# An antibody Fv against a Campylobacter DUF4102 domain-containing protein

This site on a DUF4102 domain-containing protein from Campylobacter mixes lysine-rich loops with strands where hydrophobic side chains lie beside charges of both signs. A binder has to cover the nonpolar surface while leaving each charge with either a partner or access to water.

Target sequence: MLTQKDIVNISPKDKKFLISDSDNLFVLVYPSGKKSFVFDCKDPKTRKLKRITLGQFPQISIKEARDKKMR

Starting Fv: VH: QVQLVQSGAEVKETGESLNISCKVSGNSFTSSVTSWVRQMPGNGLEWMGRINLGNSDTNYRPSFQGHVTISADKSTSTAYLQWRSLKASDTAMYYCARYSTDDDDDDDDDDDDAIWGQGTMVTVSS VL: EIVMTQSPLTLPVTPGAPASISCRSSQSRLGGLALQGVDWYLQKPGQSPQLLIYLVRLRDSGVPDRFSGSGSGTDFTLKISRVEAEDVGVYYCMQVLHPLDFGQGTRLEIK

Folding the sequences together gives this model.
């Protein structure tokens, strides 16, 4: 599971990538260095997988992101 | 839409220099990374190196370091791949590929990456 | 350095049948962190490569929903639920770590 220090220390790359925290919760790292918490889930209406943005690091913490995921 | 237009096919001799280009149309040239990819005849794709167009940072696959130079000109929205001295083994198709560095979280952005140029065929005779 | 290994290298398929292409990376960690950043490309005969799937499972705009991506850790899969004639070409997986690298390619052929 990720810590706040882990997220701060992630260096950007040429393309977006994901760093996993727990099942279906990720940090999406942009080439600019921007970091967002995203959650993969099934849309209850369409039943298709979708990726939901929970918030931007550091405006929300990894703990807050885990709390939003549970909802 | 973003489009990448590459310079035309080249027929050269060993030892000659060459500069091929990749013009990026659209309004986000400096918020992108341009990679160069080699495809030798009958072979797969091979990443050569890239330039970040926002800060001019470059990186190369070690096997290409020192053999080619990747550069860009912001005023013309153009990335370049250059050889000072071509070898016969440089005969290949060369693609440029653009990846956005834009960090916009807009939910309507469903296509953000990996736009490719049409390719530049380079033939080097000995 | 990360090596991407695809399987199979050639995939003959009857039209309408499903297809599955595997891609394995030599490592799944970035500084002890669990990385997931695999893209899939299709190069149709005589064409430039085109993006199909990014960030493991997201379809690029205009890609039919018969294409799906999955995987985690070191093992990633591209599936085509029903192969059509227009799907012929070479499929490449790619990871986003420096240096970027493509798998060897999987040539999909109609049987």
């Amino acid at each position: 599971m990720l810590t706040q220090k882990d997220i701060v220390n992630i260096s950007p790359k040429d393309k977006k990538f994901l760093i996993s925290d727990s099942d279906n919760l990720f940090v999406l790292v942009y080439p600019s260095g921007k970091k967002s918490f995203v959650f993969d889930c099934k849309d209850p209406k369409t039943r298709k997988l979708k990726r939901i943005t929970l918030g931007q690091f550091p405006q929300i913490s990894i703990k807050e992101a885990r709390d939003k995921k549970m909802r | 839409q973003v489009q990448l237009v590459q310079s035309g096919a080249e027929v050269k001799e060993t030892g000659e220099s060459l500069n091929i280009s990749c013009k990026v149309s659209g309004n986000s040239f400096t918020s992108s990374v341009t990679s160069w990819v080699r495809q030798m005849p009958g072979n797969g794709l091979e990443w050569m190196g890239r330039i970040n167009l926002g800060n001019s940072d470059t990186n190369y696959r070690p096997s290409f370091q020192g053999h080619v130079t990747i550069s860009a000109d912001k005023s013309t929205s153009t990335a370049y791949l250059q050889w000072r001295s071509l070898k016969a083994s440089d005969t290949a198709m060369y693609y440029c590929a653009r990846y956005s560095t834009d960090d916009d979280d807009d939910d309507d952005d469903d296509d953000d990456d990996a736009i490719w140029g049409q390719g530049t065929m380079v033939t080097v005779s000995s | 350095e990360i090596v991407m290994t695809q399987s199979p290298l050639t995939l003959p398929v009857t039209p309408g049948a499903p297809a599955s292409i595997s891609c394995r990376s030599s490592q799944s960690r970035l500084g002890g962190l669990a990385l997931q950043g695999v893209d899939w490309y299709l190069q149709k005969p005589g064409q430039s490569p085109q993006l199909l799937i990014y960030l493991v499972r997201l379809r690029d705009s205009g890609v039919p929903d018969r294409f799906s991506g999955s995987g985690s850790g070191t093992d990633f899969t591209l599936k085509i639920s029903r192969v059509e004639a227009e799907d012929v070409g070479v499929y490449y997986c790619m990871q986003v770590l420096h240096p970027l690298d493509f798998g060897q390619g999987t040539r999909l052929e109609i049987k």

All structures and effects on binding are computed, not measured, and reflect how a structure prediction model judges the interface. Residues are numbered sequentially along each chain.

## The light-chain loops and the Lys15 contact

Trial 1 combines heavy-chain A114G with light-chain R57N. Ala114 only grazes target Lys15, while Arg57 in CDR-L2 rests on target Leu49 and forms a salt bridge with Asp40, close to the like-charged Arg51. Predicted binding is about unchanged, and the starting design stays. Asn57 hydrogen-bonds to Asp40 and Arg51, perhaps making up for the lost salt bridge.

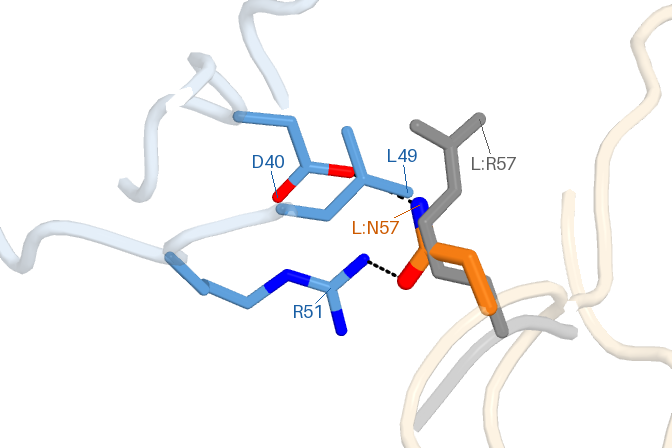
Light-chain R57N beside target Asp40, Leu49 and Arg51, with the old side chain gray, the new one orange and target residues blue. The close-ups each come from a single predicted structure, whose polar contacts are dashed; the text follows the consensus of the predictions, so the two can differ.

Trial 2 makes heavy-chain Y99F and light-chain L33I/D39E. Tyr99 packs against target Lys15, Asp39 pairs with that lysine's charge, and Leu33 touches target Asp6, Ile10 and Ile19. The set is predicted to diminish binding and is dropped. No reliable pose emerges, so the cause is unclear, conservative though each mutation looks.

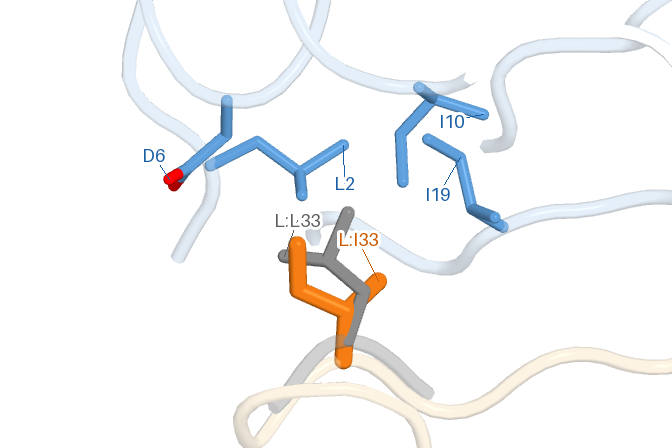
Light-chain L33I with target Leu2, Asp6, Ile10 and Ile19.

Trial 3, light-chain A34Q/Q36H, alters CDR-L1 residues whose backbones hydrogen-bond to those of target Ser20 and Leu18. The pair is predicted to boost binding and is carried forward. Those bonds persist, while Gln34 now packs against Ser20 and His36 against Leu18 and Phe26. Light-chain Leu30 also reaches target Ile19. Added packing probably reinforces the backbone pairing, though neither mutation can be credited alone.

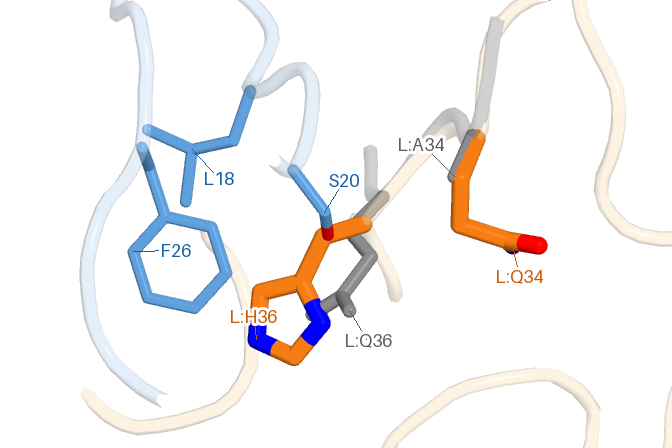
Light-chain A34Q/Q36H with target Leu18, Ser20 and Phe26.

## The target's strands and neighboring Lys16

In trial 4, light-chain R57F replaces the arginine that pairs with target Asp40, bonds to the backbone of Leu49 and Lys50, and sits near Arg51. This is predicted to boost binding, giving a new best design so far. Phe57 lies against Asp40, Leu49, Lys50 and Arg51. Broad ring packing and relief from charge repulsion plausibly outweigh the lost polar bonds.

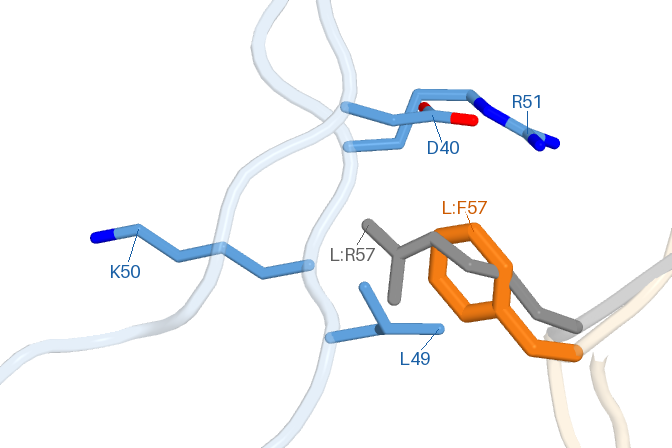
Light-chain R57F with target Asp40, Leu49, Lys50 and Arg51.

Trial 5 introduces light-chain Q34N/H36N/L55R. Gln34 and His36 cover target Ser20, Leu18 and Phe26, and Leu55 in CDR-L2 touches target Lys16 and Leu18. Binding is predicted to diminish sharply, so the mutations are discarded. The pose is too uncertain to read, although an arginine could be costly against hydrophobic Leu18 and near positive Arg51.

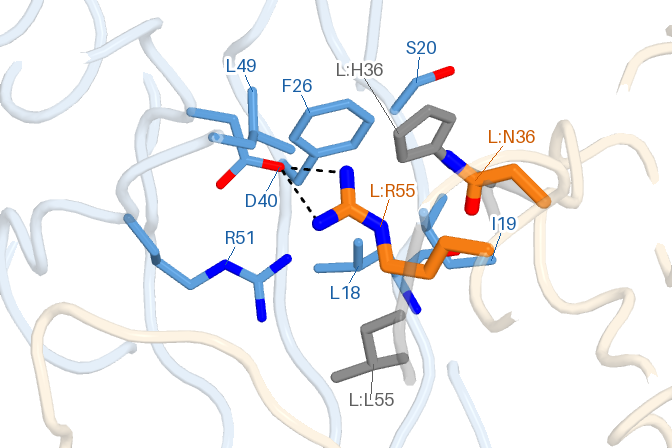
Light-chain H36N/L55R with target residues including Leu18, Phe26, Asp40 and Arg51.

Trial 6 is light-chain Q34E/H36E/F57M, changing the same CDR-L1 pair along with the ring that spans target Asp40 and Leu49 to Arg51. It is predicted to diminish binding and is not kept. The backbone bonds survive, but Glu36 no longer packs against Leu18 or Phe26, and Met57 misses Asp40. Thinner packing at either place could be responsible.

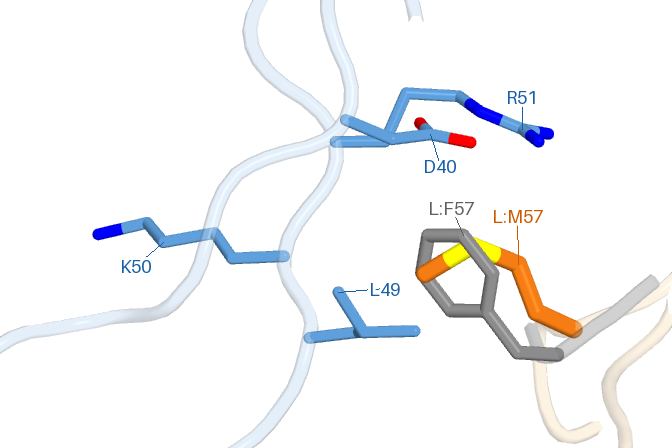
Light-chain F57M with target Asp40, Leu49, Lys50 and Arg51.

Trial 7, light-chain F57T, changes only the ring lying across that Asp40 patch. Predicted binding diminishes, and Phe57 stays. Threonine hydrogen-bonds to target Arg51 but gives up the packing, suggesting that a small polar group cannot replace the ring's coverage.

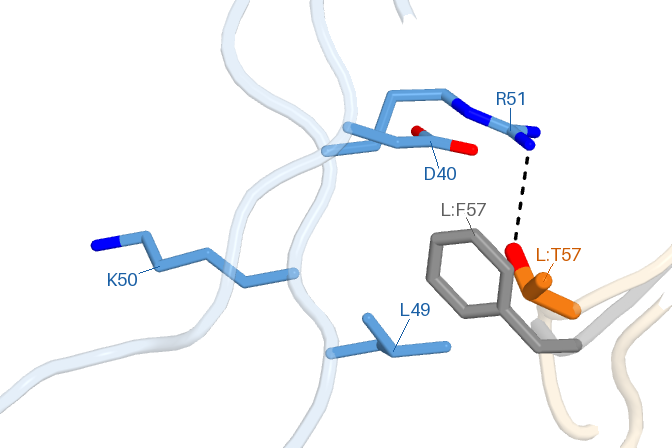
Light-chain F57T with target Asp40, Leu49, Lys50 and Arg51.

Trial 8, heavy-chain D110E, lengthens a CDR-H3 aspartate that only brushes target Lys16. With little change in predicted binding, it is left out. Glu110 finds no lasting contact, consistent with a peripheral position.

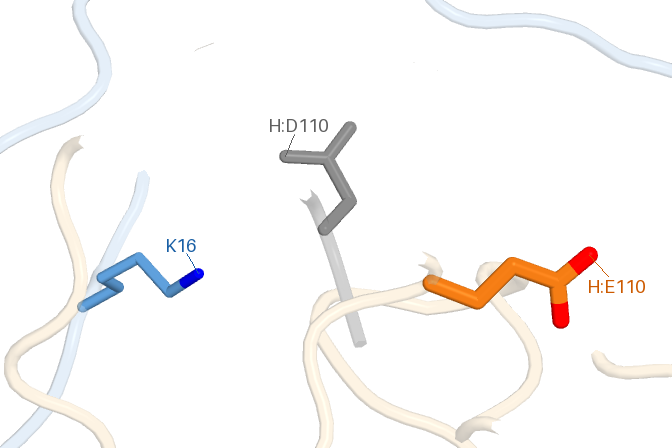
Heavy-chain D110E with target Lys16.

Trial 9, light-chain F57Y, adds a hydroxyl to the ring covering target Asp40, Leu49, Lys50 and Arg51. The mutation is predicted to diminish binding, so phenylalanine remains. Tyr57 keeps the packing and adds hydrogen bonds to Asp40 and the backbone of Lys50 and Arg51, so the contacts do not explain the loss. Stripping water from the hydroxyl may cost more than those bonds return.

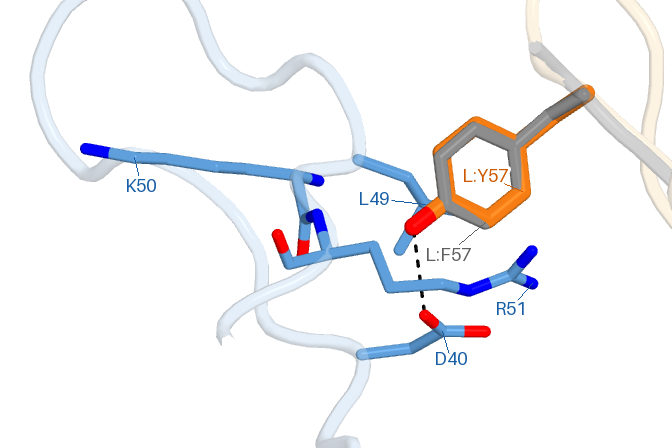
Light-chain F57Y with target Asp40, Leu49, Lys50 and Arg51.

In trial 10, light-chain F57E puts an acid where the ring meets that same patch. Binding is predicted to diminish greatly, and the mutation is rejected. Glu57 forms a salt bridge with target Arg51 and still touches Leu49, but lies close to Asp40. With both signs present, either charge at this position probably meets repulsion.

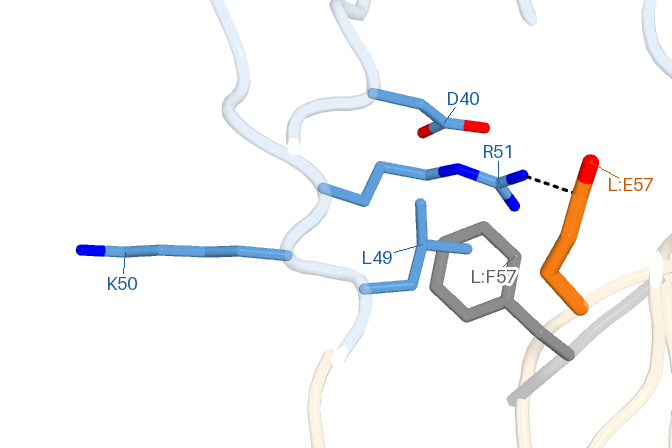
Light-chain F57E with target Asp40, Leu49, Lys50 and Arg51.

## Around the Asp14 loop

Trial 11 makes light-chain G37S/L58E/L100Y. Gly37 and Leu100 have no persistent target contact, and Leu58 only skims target Arg51. Together the mutations are predicted to boost binding, and all enter the best design so far. Ser37 packs against target Phe17 and hydrogen-bonds to the Leu18 backbone, while Glu58 forms a salt bridge with Arg51. Tyr100 in CDR-L3 rests on target Asp14 and bonds to its side chain and backbone. The gain likely comes from engaging nearly idle positions, though their shares cannot be separated.

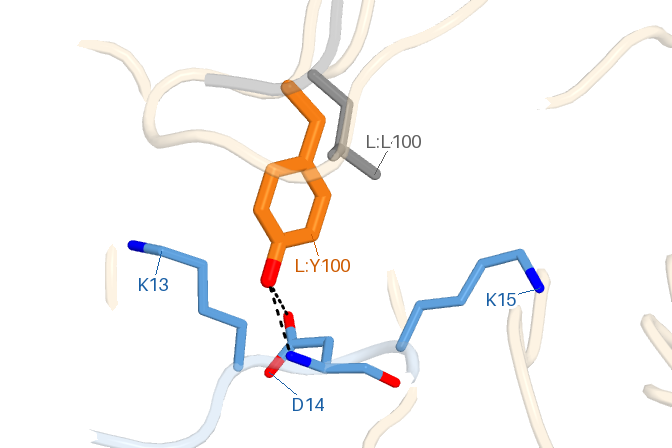
Light-chain L100Y with target Lys13, Asp14 and Lys15.

Trial 12 is heavy-chain T34V/Y99H. Thr34 makes no stable target contact, and Tyr99 leans on target Lys15. Predicted binding stays about level, and neither mutation is retained. Val34 remains unengaged and His99 reaches target Asp14 as well as Lys15. Loss of a salt bridge between heavy-chain Asp106 and target Lys34 may offset that gain.

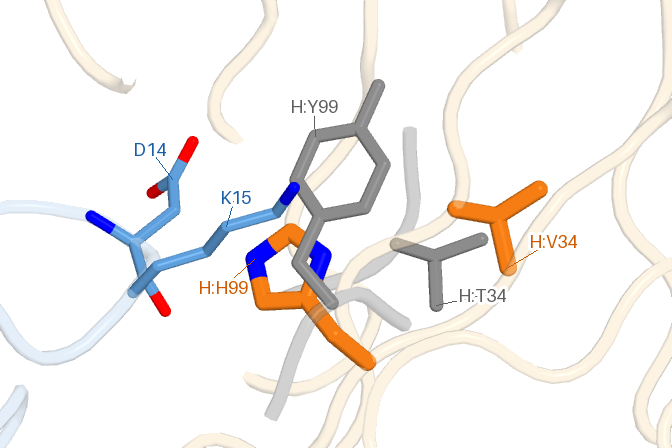
Heavy-chain T34V/Y99H with target Asp14 and Lys15.

Trial 13 joins heavy-chain Y99H/T101V to light-chain L30I. Tyr99 touches target Lys15, Thr101 has no steady partner, and Leu30 covers target Lys13, Phe17 and Ile19. No clear change in binding is predicted, so the best design so far stands. His99 keeps the Lys15 contact and Val101 meets target Pro31, but Ile30 nearly loses touch with the target. These shifts may cancel.

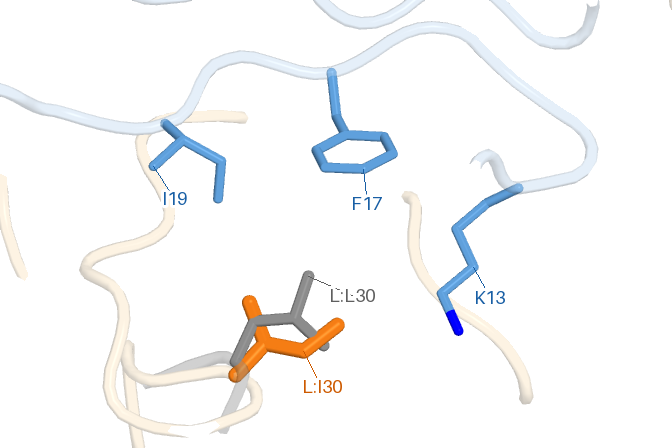
Light-chain L30I with target Lys13, Phe17 and Ile19.

## The surface around Phe17 and Leu18

Trial 14 makes light-chain Y54D/L55Y. Framework Tyr54 grazes target Lys16, while Leu55 nestles against Lys16, Phe17, Leu18 and Leu28. The pair is predicted to diminish binding severely and is dropped. Asp54 holds no contact, and Tyr55 gains a bond to the Lys16 backbone but loses Phe17 and Leu28. The larger ring may fit poorly, and removing Tyr54 could also unsettle the loop.

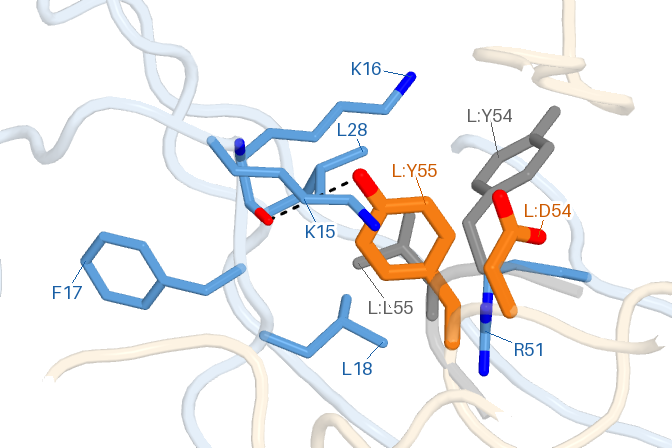
Light-chain Y54D/L55Y with target residues including Lys16, Phe17, Leu18 and Leu28.

Trial 15, light-chain L55F, changes only the leucine on that surface. Predicted binding diminishes steeply, so Leu55 stays. Phe55 packs against the same residues but loses the backbone hydrogen bond to target Arg51, and light-chain Tyr100 loses part of its hold on target Asp14. The ring may shift the whole interface, implying that shape matters here as well as hydrophobicity.

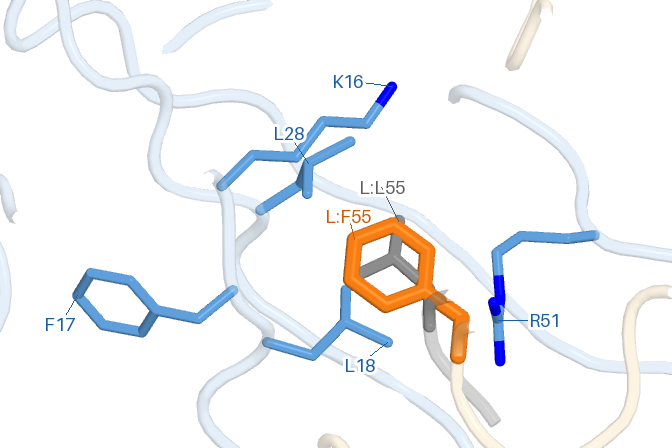
Light-chain L55F with target Lys16, Phe17, Leu18, Leu28 and Arg51.

Trial 16 combines heavy-chain S100N with light-chain L35Y/V96I. Ser100 touches target Lys15, Leu35 touches Phe17, and Val96 touches Lys13 and Lys15. The predicted effect on binding is about neutral, and the set is not adopted. Tyr35 spreads onto target Lys13 and Ile19, and Ile96 reaches Phe17. However, Asn100 leaves Lys15 and light-chain Leu30 leaves Lys13 and Phe17, so packing seems mostly redistributed.

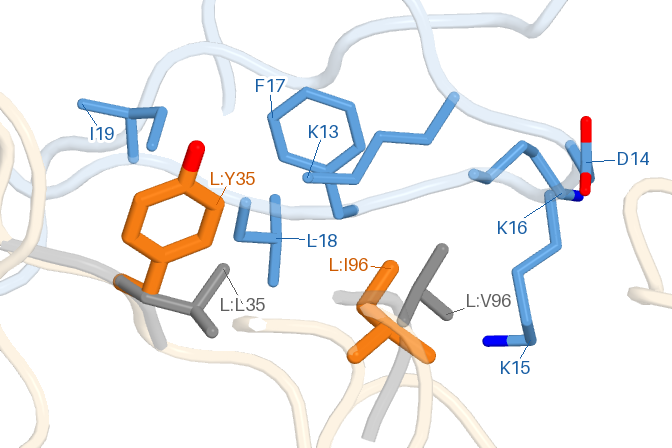
Light-chain L35Y/V96I with target Lys13 through Ile19.

## The whole interface

The overall best design comes from trial 11 and carries light-chain A34Q/Q36H/G37S/R57F/L58E/L100Y with an unchanged heavy chain. These mutations are predicted to boost binding greatly over the start, and the interface is modelled with confidence.

Final Fv: VH: QVQLVQSGAEVKETGESLNISCKVSGNSFTSSVTSWVRQMPGNGLEWMGRINLGNSDTNYRPSFQGHVTISADKSTSTAYLQWRSLKASDTAMYYCARYSTDDDDDDDDDDDDAIWGQGTMVTVSS VL: EIVMTQSPLTLPVTPGAPASISCRSSQSRLGGLQLHSVDWYLQKPGQSPQLLIYLVFERDSGVPDRFSGSGSGTDFTLKISRVEAEDVGVYYCMQVLHPYDFGQGTRLEIK

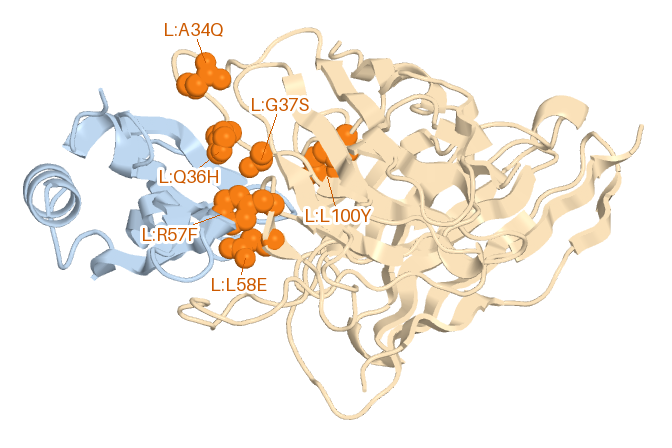
The final complex, with the target pale blue, the binder pale orange and side chains that differ from the start as orange spheres.

The predictions favor a binder whose light-chain positions 34 and 36 pair backbone to backbone with target Ser20 and Leu18 while adding side-chain packing, as glutamine and histidine do together. Light-chain leucines 30, 33 and 35 cover the adjoining nonpolar surface. In CDR-L2, leucine is preferred at 55, and at 57 the preference is phenylalanine, an uncharged ring between target Asp40 and Arg51.

Around this core, the favored design gives target charges polar partners: heavy-chain Arg50 and light-chain Tyr100 for Asp14, light-chain Asp39 for Lys15, and light-chain Glu58 for Arg51. Light-chain Ser37, Glu58 and Tyr100 are supported only as a group. The predictions argue against bulkier residues at light-chain 55, and against trading Phe57 for a small, hydroxyl-bearing or charged side chain, even one that offers a new hydrogen bond or salt bridge.